The target is FliL, a flagellar protein from Alphaproteobacteria. Its site consists of several strands and the loops and helical segments beside them, which a 94-residue minibinder meets with two helices.

Target sequence: MEEAEAAKASEDNSSKKKVSKETPEQENFVTIYYEFPGTFTTNLRGSRKMLQVGIGVSTQYDDTVMINVESHELALRSTILGVLSEFAEEDIQGTNGKAALASALKEGINNKLILLENFGGIEEVLFTSFVLN

Starting binder: SRFLSNVINKIQLLPIIREKIEKDIKILREVIAALEEVERNGGGEEAEEEIRRLRRRIRRIKRRIKDAIRFYGEQQVKLRENVRELIEEIRRNQ

Modelled complex:
Amino acid sequence: MEEAEAAKASEDNSSKKKVSKETPEQENFVTIYYEFPGTFTTNLRGSRKMLQVGIGVSTQYDDTVMINVESHELALRSTILGVLSEFAEEDIQGTNGKAALASALKEGINNKLILLENFGGIEEVLFTSFVLN
Amino acid sequence: SRFLSNVINKIQLLPIIREKIEKDIKILREVIAALEEVERNGGGEEAEEEIRRLRRRIRRIKRRIKDAIRFYGEQQVKLRENVRELIEEIRRNQ
Repeated sequence: MEEAEAAKASEDNSSKKKVSKETPEQENFVTIYYEFPGTFTTNLRGSRKMLQVGIGVSTQYDDTVMINVESHELALRSTILGVLSEFAEEDIQGTNGKAALASALKEGINNKLILLENFGGIEEVLFTSFVLN
Repeated sequence: SRFLSNVINKIQLLPIIREKIEKDIKILREVIAALEEVERNGGGEEAEEEIRRLRRRIRRIKRRIKDAIRFYGEQQVKLRENVRELIEEIRRNQ
């Protein structure tokens, strides 16, 4: 009886005894946001127009996800630019186009985080600015 | 225009963030209610551990909501700037 309760109590105080990094915990679906510094600017595929976007990401996991994002910001910035450059102007038109771009960014960011940290955890990609020149 | 695109983007973004904040506030209220129930009915070591666990969760949720509200406010400020820029563009084209 008490062994099961003690094991649970040990888990609740978990940051103390085990020194290795663990998979982030999902905790009550409360949202955390991170906004990448500055904006991302690239030419769209097959166009002279430039897309300039501000990008935020969200997670419902714990702070570890955003610590990972911040720690790998340079690699993630490179990944983001690569994804953006694959889209043509017609691909980003309307609500559906922006949603498709956000989905591709989410996948690219999560795949890179999985490669670097064995866990992604990004729930949504949000555009904090969106300018097409 | 490019400024119009940014205004439309912010109009679409703000409700998304607001809805998540509202959901998180509901979660906070549920966890606070759970804490109050344990405090009313609990006694002994197990109850005190649960109270500590719930208090830690409440502090974390409050911090996350505060940060989300700050993020929302930052986007509202940027929307106002984008609207001003759009108005100036329209005036220049008259």

All structures and binding outcomes here are computational estimates, and none has been measured. Each step mutates the running best, initially the starting binder. Residues belong to the binder unless marked as the target's.

## Step 1

Problem. Up, down, or flat: predicted binding after L13A and R53M?

Solution. Down, sharply. L13 on helix 1 rests against target L126 and T128, while R53 on helix 2 has no stable partner. The variant cannot be placed reliably, perhaps because alanine leaves a hydrophobic gap.

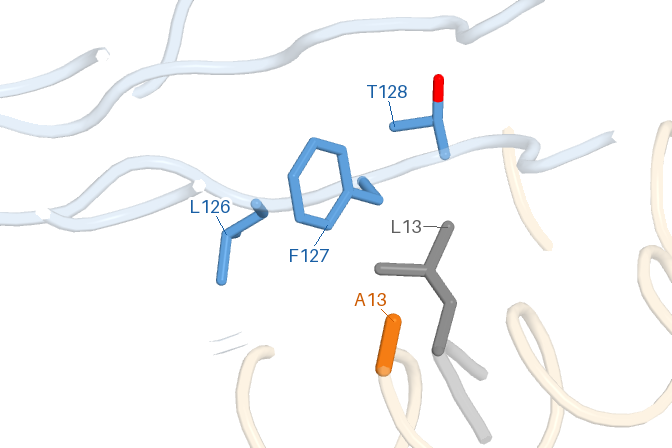
L13A near target L126, F127 and T128, with the old side chain gray, the new one orange and target residues blue. Only one of the repeated predictions is pictured each time, with dashes for its possible hydrogen bonds; the text goes by what most predictions agree on, which may be fewer bonds.

## Step 2

Problem. Is the N9G, R60F variant predicted to bind more tightly than the running best?

Solution. No, far less tightly. N9 on helix 1 hydrogen-bonds to target K98 and the target F127 backbone, and lies against target F127 and F130. R60 on helix 2 forms a salt bridge with target E27. Neither replacement offers that polar chemistry, and no dependable binding geometry emerges.

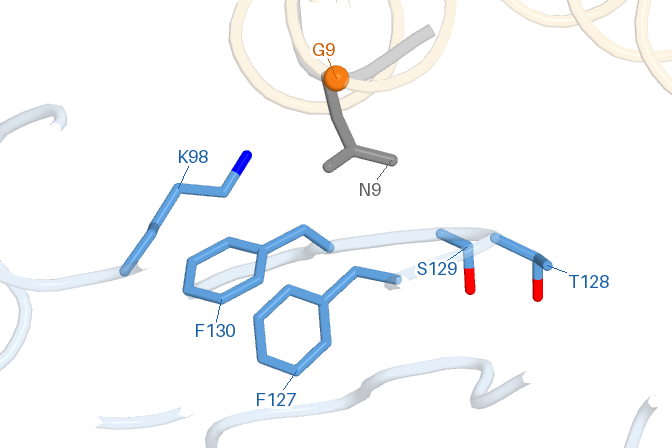
N9G overlaid on the earlier pose, near target K98 and F127 to F130.

## Step 3

Problem. Would the R53Y, R60K variant be expected to bind less well than the running best?

Solution. Yes, it is predicted to bind less well. K60 keeps the salt bridge to target E27, and position 53 still has no stable partner, so the contacts do not explain the loss.

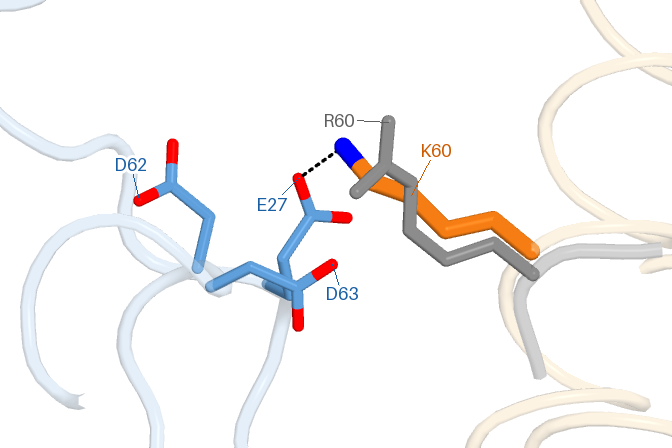
R60K near target E27, D62 and D63.

## Step 4

Problem. Up, down, or flat: predicted binding after N9I and R53F?

Solution. Down. I9 fits against target K98, F127, T128 and F130 but loses asparagine's hydrogen bonds. That plausibly outweighs a new bond from Q75 to target E35, although F53, which makes no lasting contact, could also contribute.

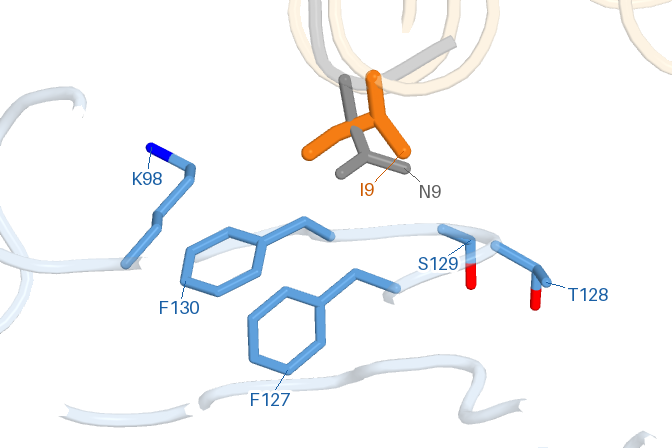
N9I near target K98 and F127 to F130.

## Step 5

Problem. Is the Q12E, V31A variant predicted to bind more tightly than the running best?

Solution. Yes, more tightly, and both mutations are carried forward. Q12 on helix 1 only grazes target T95 and K98, whereas negatively charged E12 forms a salt bridge with that lysine. This is the likelier source of the gain, since position 31 has no stable partner and I17 loosens from target Y33.

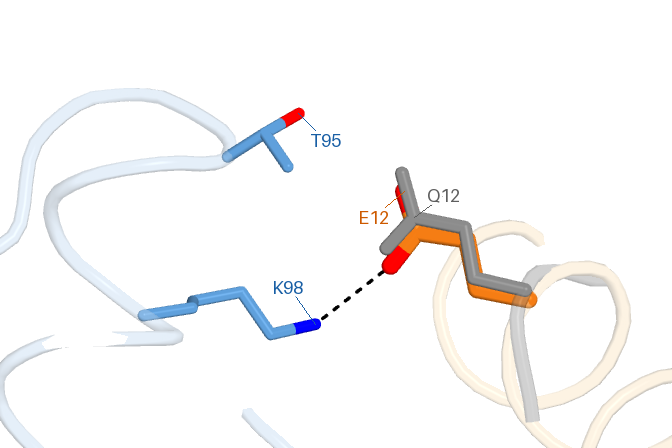
Q12E near target T95 and K98.

## Step 6

Problem. Would the I17P, I61L variant be expected to bind less well than the running best?

Solution. Yes, its predicted binding is much weaker. I17 brushes target Y33 and I61 rests on target V30, but the variant has no reliable placement. Proline probably disrupts helix 1, and leucine's different branching may also disturb the fit of helix 2.

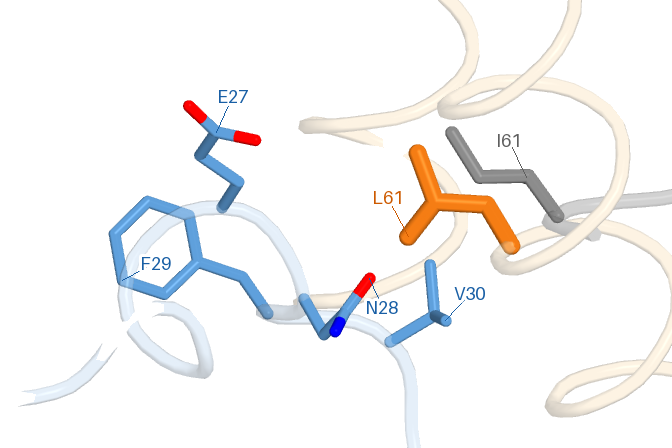
I61L overlaid on the earlier pose, near target E27 to V30.

## Step 7

Problem. Up, down, or flat: predicted binding after L13I and R57F?

Solution. Far down. Leucine's fit against target L126 and T128 gives way to glancing contact with target F127 and T128, although I17 gains packing. Position 57 skims target E27 and N28 either way. Together with step 1, this suggests that position 13 needs leucine's shape as well as its hydrophobicity.

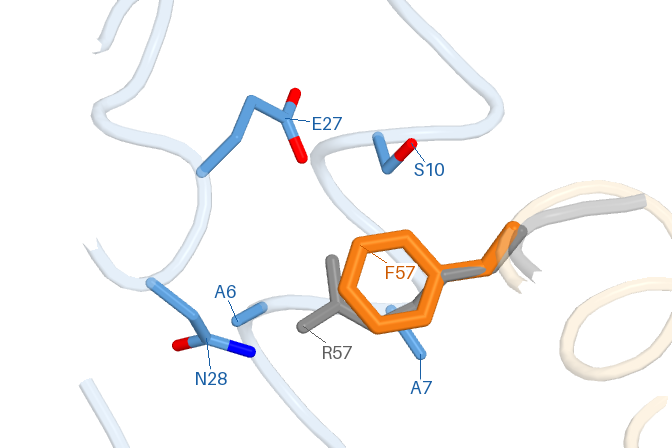
R57F near target E27 and N28, with the old binder overlaid on the new pose.

## Step 8

Problem. Is the I16V, D24P variant predicted to bind more tightly than the running best?

Solution. No, far less tightly. Position 16 stays marginal beside target E124 and L126. P24 still touches target V30 but loses aspartate's hydrogen bond to the target T31 backbone. K20, I27 and I61 also lose packing there, consistent with proline distorting helix 1.

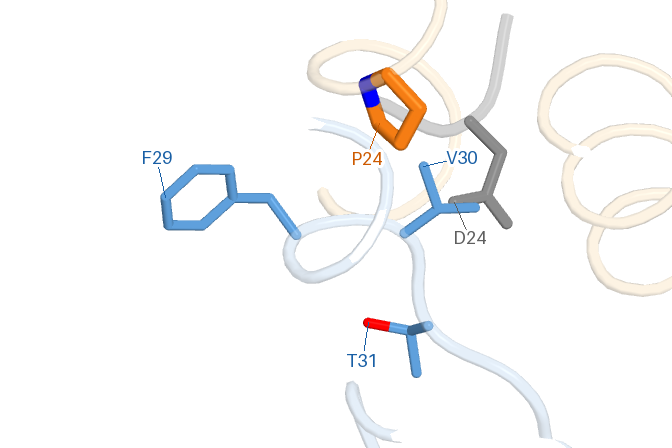
D24P near target F29, V30 and T31.

## Step 9

Problem. Would the K10Y, V77R variant be expected to bind less well than the running best?

Solution. No; it is predicted to bind better, and both mutations are kept. Y10 on helix 1 retains lysine's hydrogen bond to the target T128 backbone and adds packing against that residue. Its broad ring plausibly helps, as position 77 never engages the target steadily. F71 also gains contact with target T128 while L13 loses it, and E12 hydrogen-bonds to target T95.

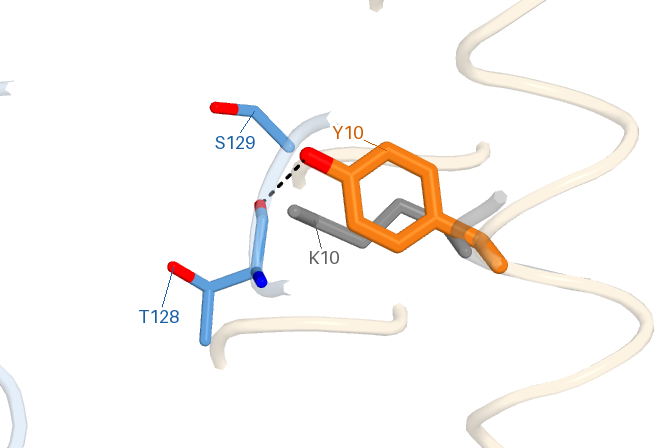
K10Y near target T128 and S129.

## Step 10

Problem. Up, down, or flat: predicted binding after E19K and D67N?

Solution. Up, and both mutations join the running best. Neither original residue has a stable partner, nor does K19. N67 on helix 2, however, lies against target I32 and hydrogen-bonds to the target Y33 backbone. Its amide can donate a hydrogen bond where aspartate cannot, which may suit this strand. R64 also gains a bond to the target V30 backbone, and I17 returns to target Y33.

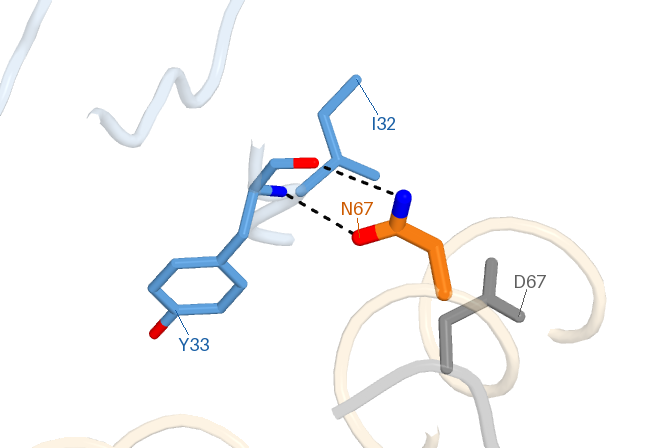
D67N near target I32 and Y33.

## Step 11

Problem. Is the E49V, R63Y variant predicted to bind more tightly than the running best?

Solution. No, about as tightly, so neither mutation is kept. On helix 2, position 49 has no stable partner and position 63 only grazes target D63, before and after. Both appear peripheral.

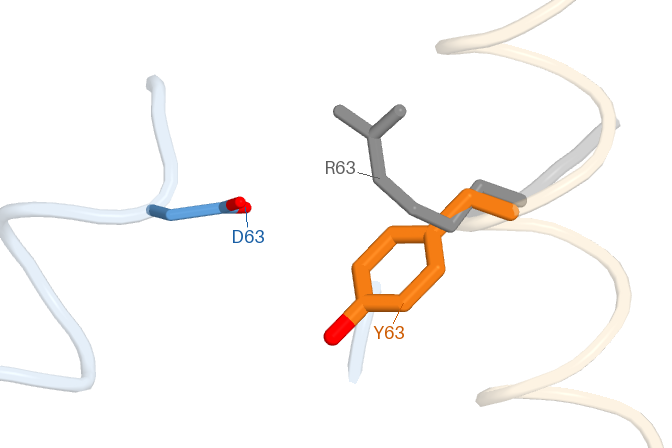
R63Y near target D63.

## Step 12

Problem. Would the N9D, D24Q variant be expected to bind less well than the running best?

Solution. Yes, it is predicted to bind far less well. Q24 preserves the contacts with target V30 and T31, which points toward position 9. D9 gains a salt bridge to target K98, but E12 loses its own. Asparagine's backbone bond and packing disappear, as does the bond from S5 to target F130. The charge seems a poor exchange for the amide.

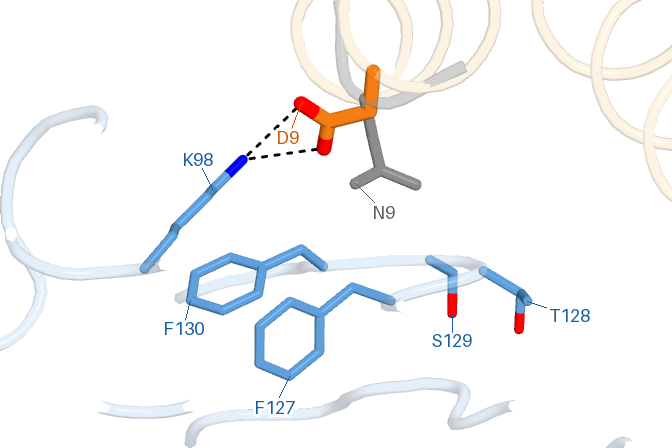
N9D near target K98 and F127 to F130.

## Step 13

Problem. Up, down, or flat: predicted binding after K23E and R60G?

Solution. Roughly flat, so the running best stands. Position 23 makes no lasting contact either way. Glycine removes the salt bridge from R60 to target E27, suggesting that this pairing is dispensable.

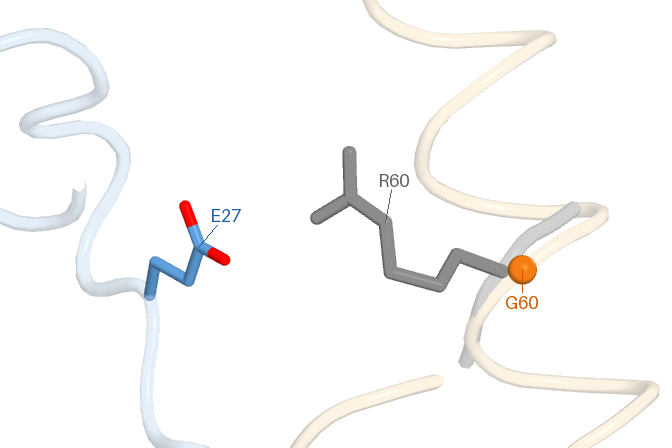
R60G near target E27.

## Step 14

Problem. Is the R53Y, N67L variant predicted to bind more tightly than the running best?

Solution. No, less tightly. R53 now touches target E22, a contact tyrosine loses. Leucine's side chain cannot hydrogen-bond, and L67 gives up target I32 and Y33, while R64 loses its bond to target V30. Either mutation could be responsible.

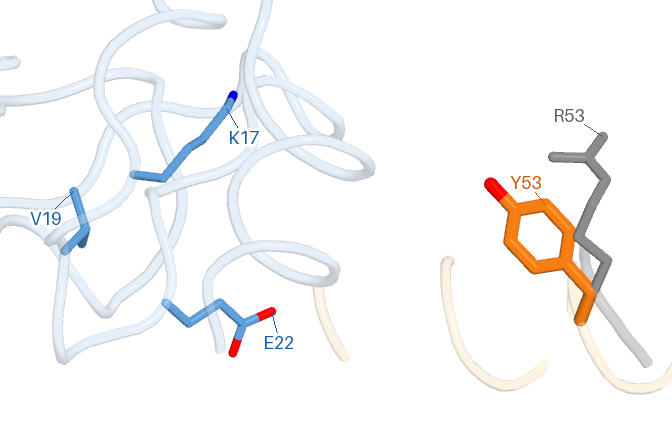
R53Y near target K17, V19 and E22.

## Step 15

Problem. Would the I17Y, E46M variant be expected to bind less well than the running best?

Solution. Yes, its predicted binding is much weaker. I17 rests against target Y33, whereas Y17 meets target L126 instead. Position 46 has no stable partner either way, so the likelier explanation is that the ring is too bulky for isoleucine's place.

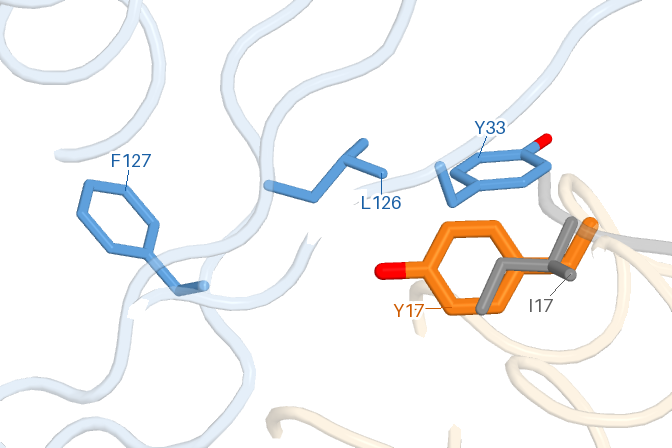
I17Y near target Y33, L126 and F127.

## Step 16

Problem. Up, down, or flat: predicted binding after Y10R and A68L?

Solution. Down, sharply. Y10 holds target T128 and A68 on helix 2 sits against target Y33, but the variant cannot be positioned with confidence. Arginine may forfeit the ring's packing, and leucine may crowd a space suited to alanine.

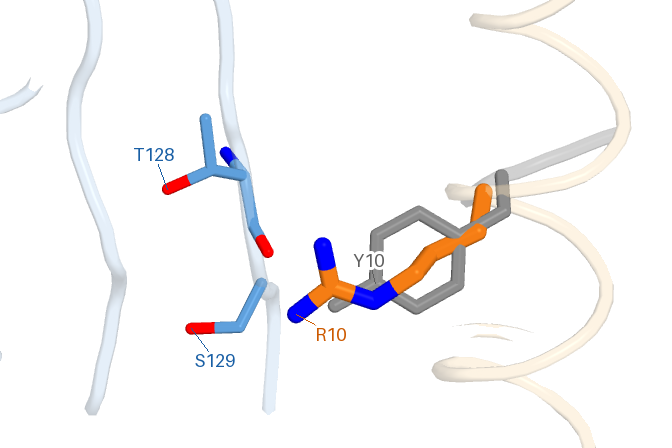
Y10R overlaid on the earlier pose, near target T128 and S129.

## What the target wants

The best design comes from step 10 and carries K10Y, Q12E, E19K, V31A, D67N and V77R. It is predicted to bind far better than the start, with a confidently modelled interface.

Final binder: SRFLSNVINYIELLPIIRKKIEKDIKILREAIAALEEVERNGGGEEAEEEIRRLRRRIRRIKRRIKNAIRFYGEQQRKLRENVRELIEEIRRNQ

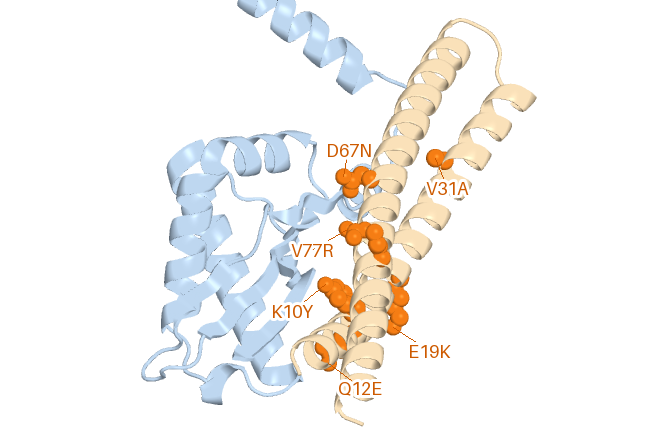
The final complex, with the target pale blue, the binder pale orange and side chains that differ from the start as orange spheres.

Because mutations come in pairs, individual preferences are inferences. The predictions favor side chains that hydrogen-bond to the target's backbone: asparagine at 9 and 67, tyrosine at 10, and a polar residue such as aspartate at 24. S5 and N6 add similar bonds to target F130, and glutamate at 12 complements target K98.

For packing, they favor leucine at 13 against target L126, with isoleucine at 17 and a small residue at 68 against target Y33. I27, I61, R64 and F71 extend this surface, while positions 60 and 63 appear tolerant. The predictions disfavor proline within helix 1, extra bulk at 17 or 68, aromatic residues at 53, reshaping L13, and giving up the amide at 9 or 67.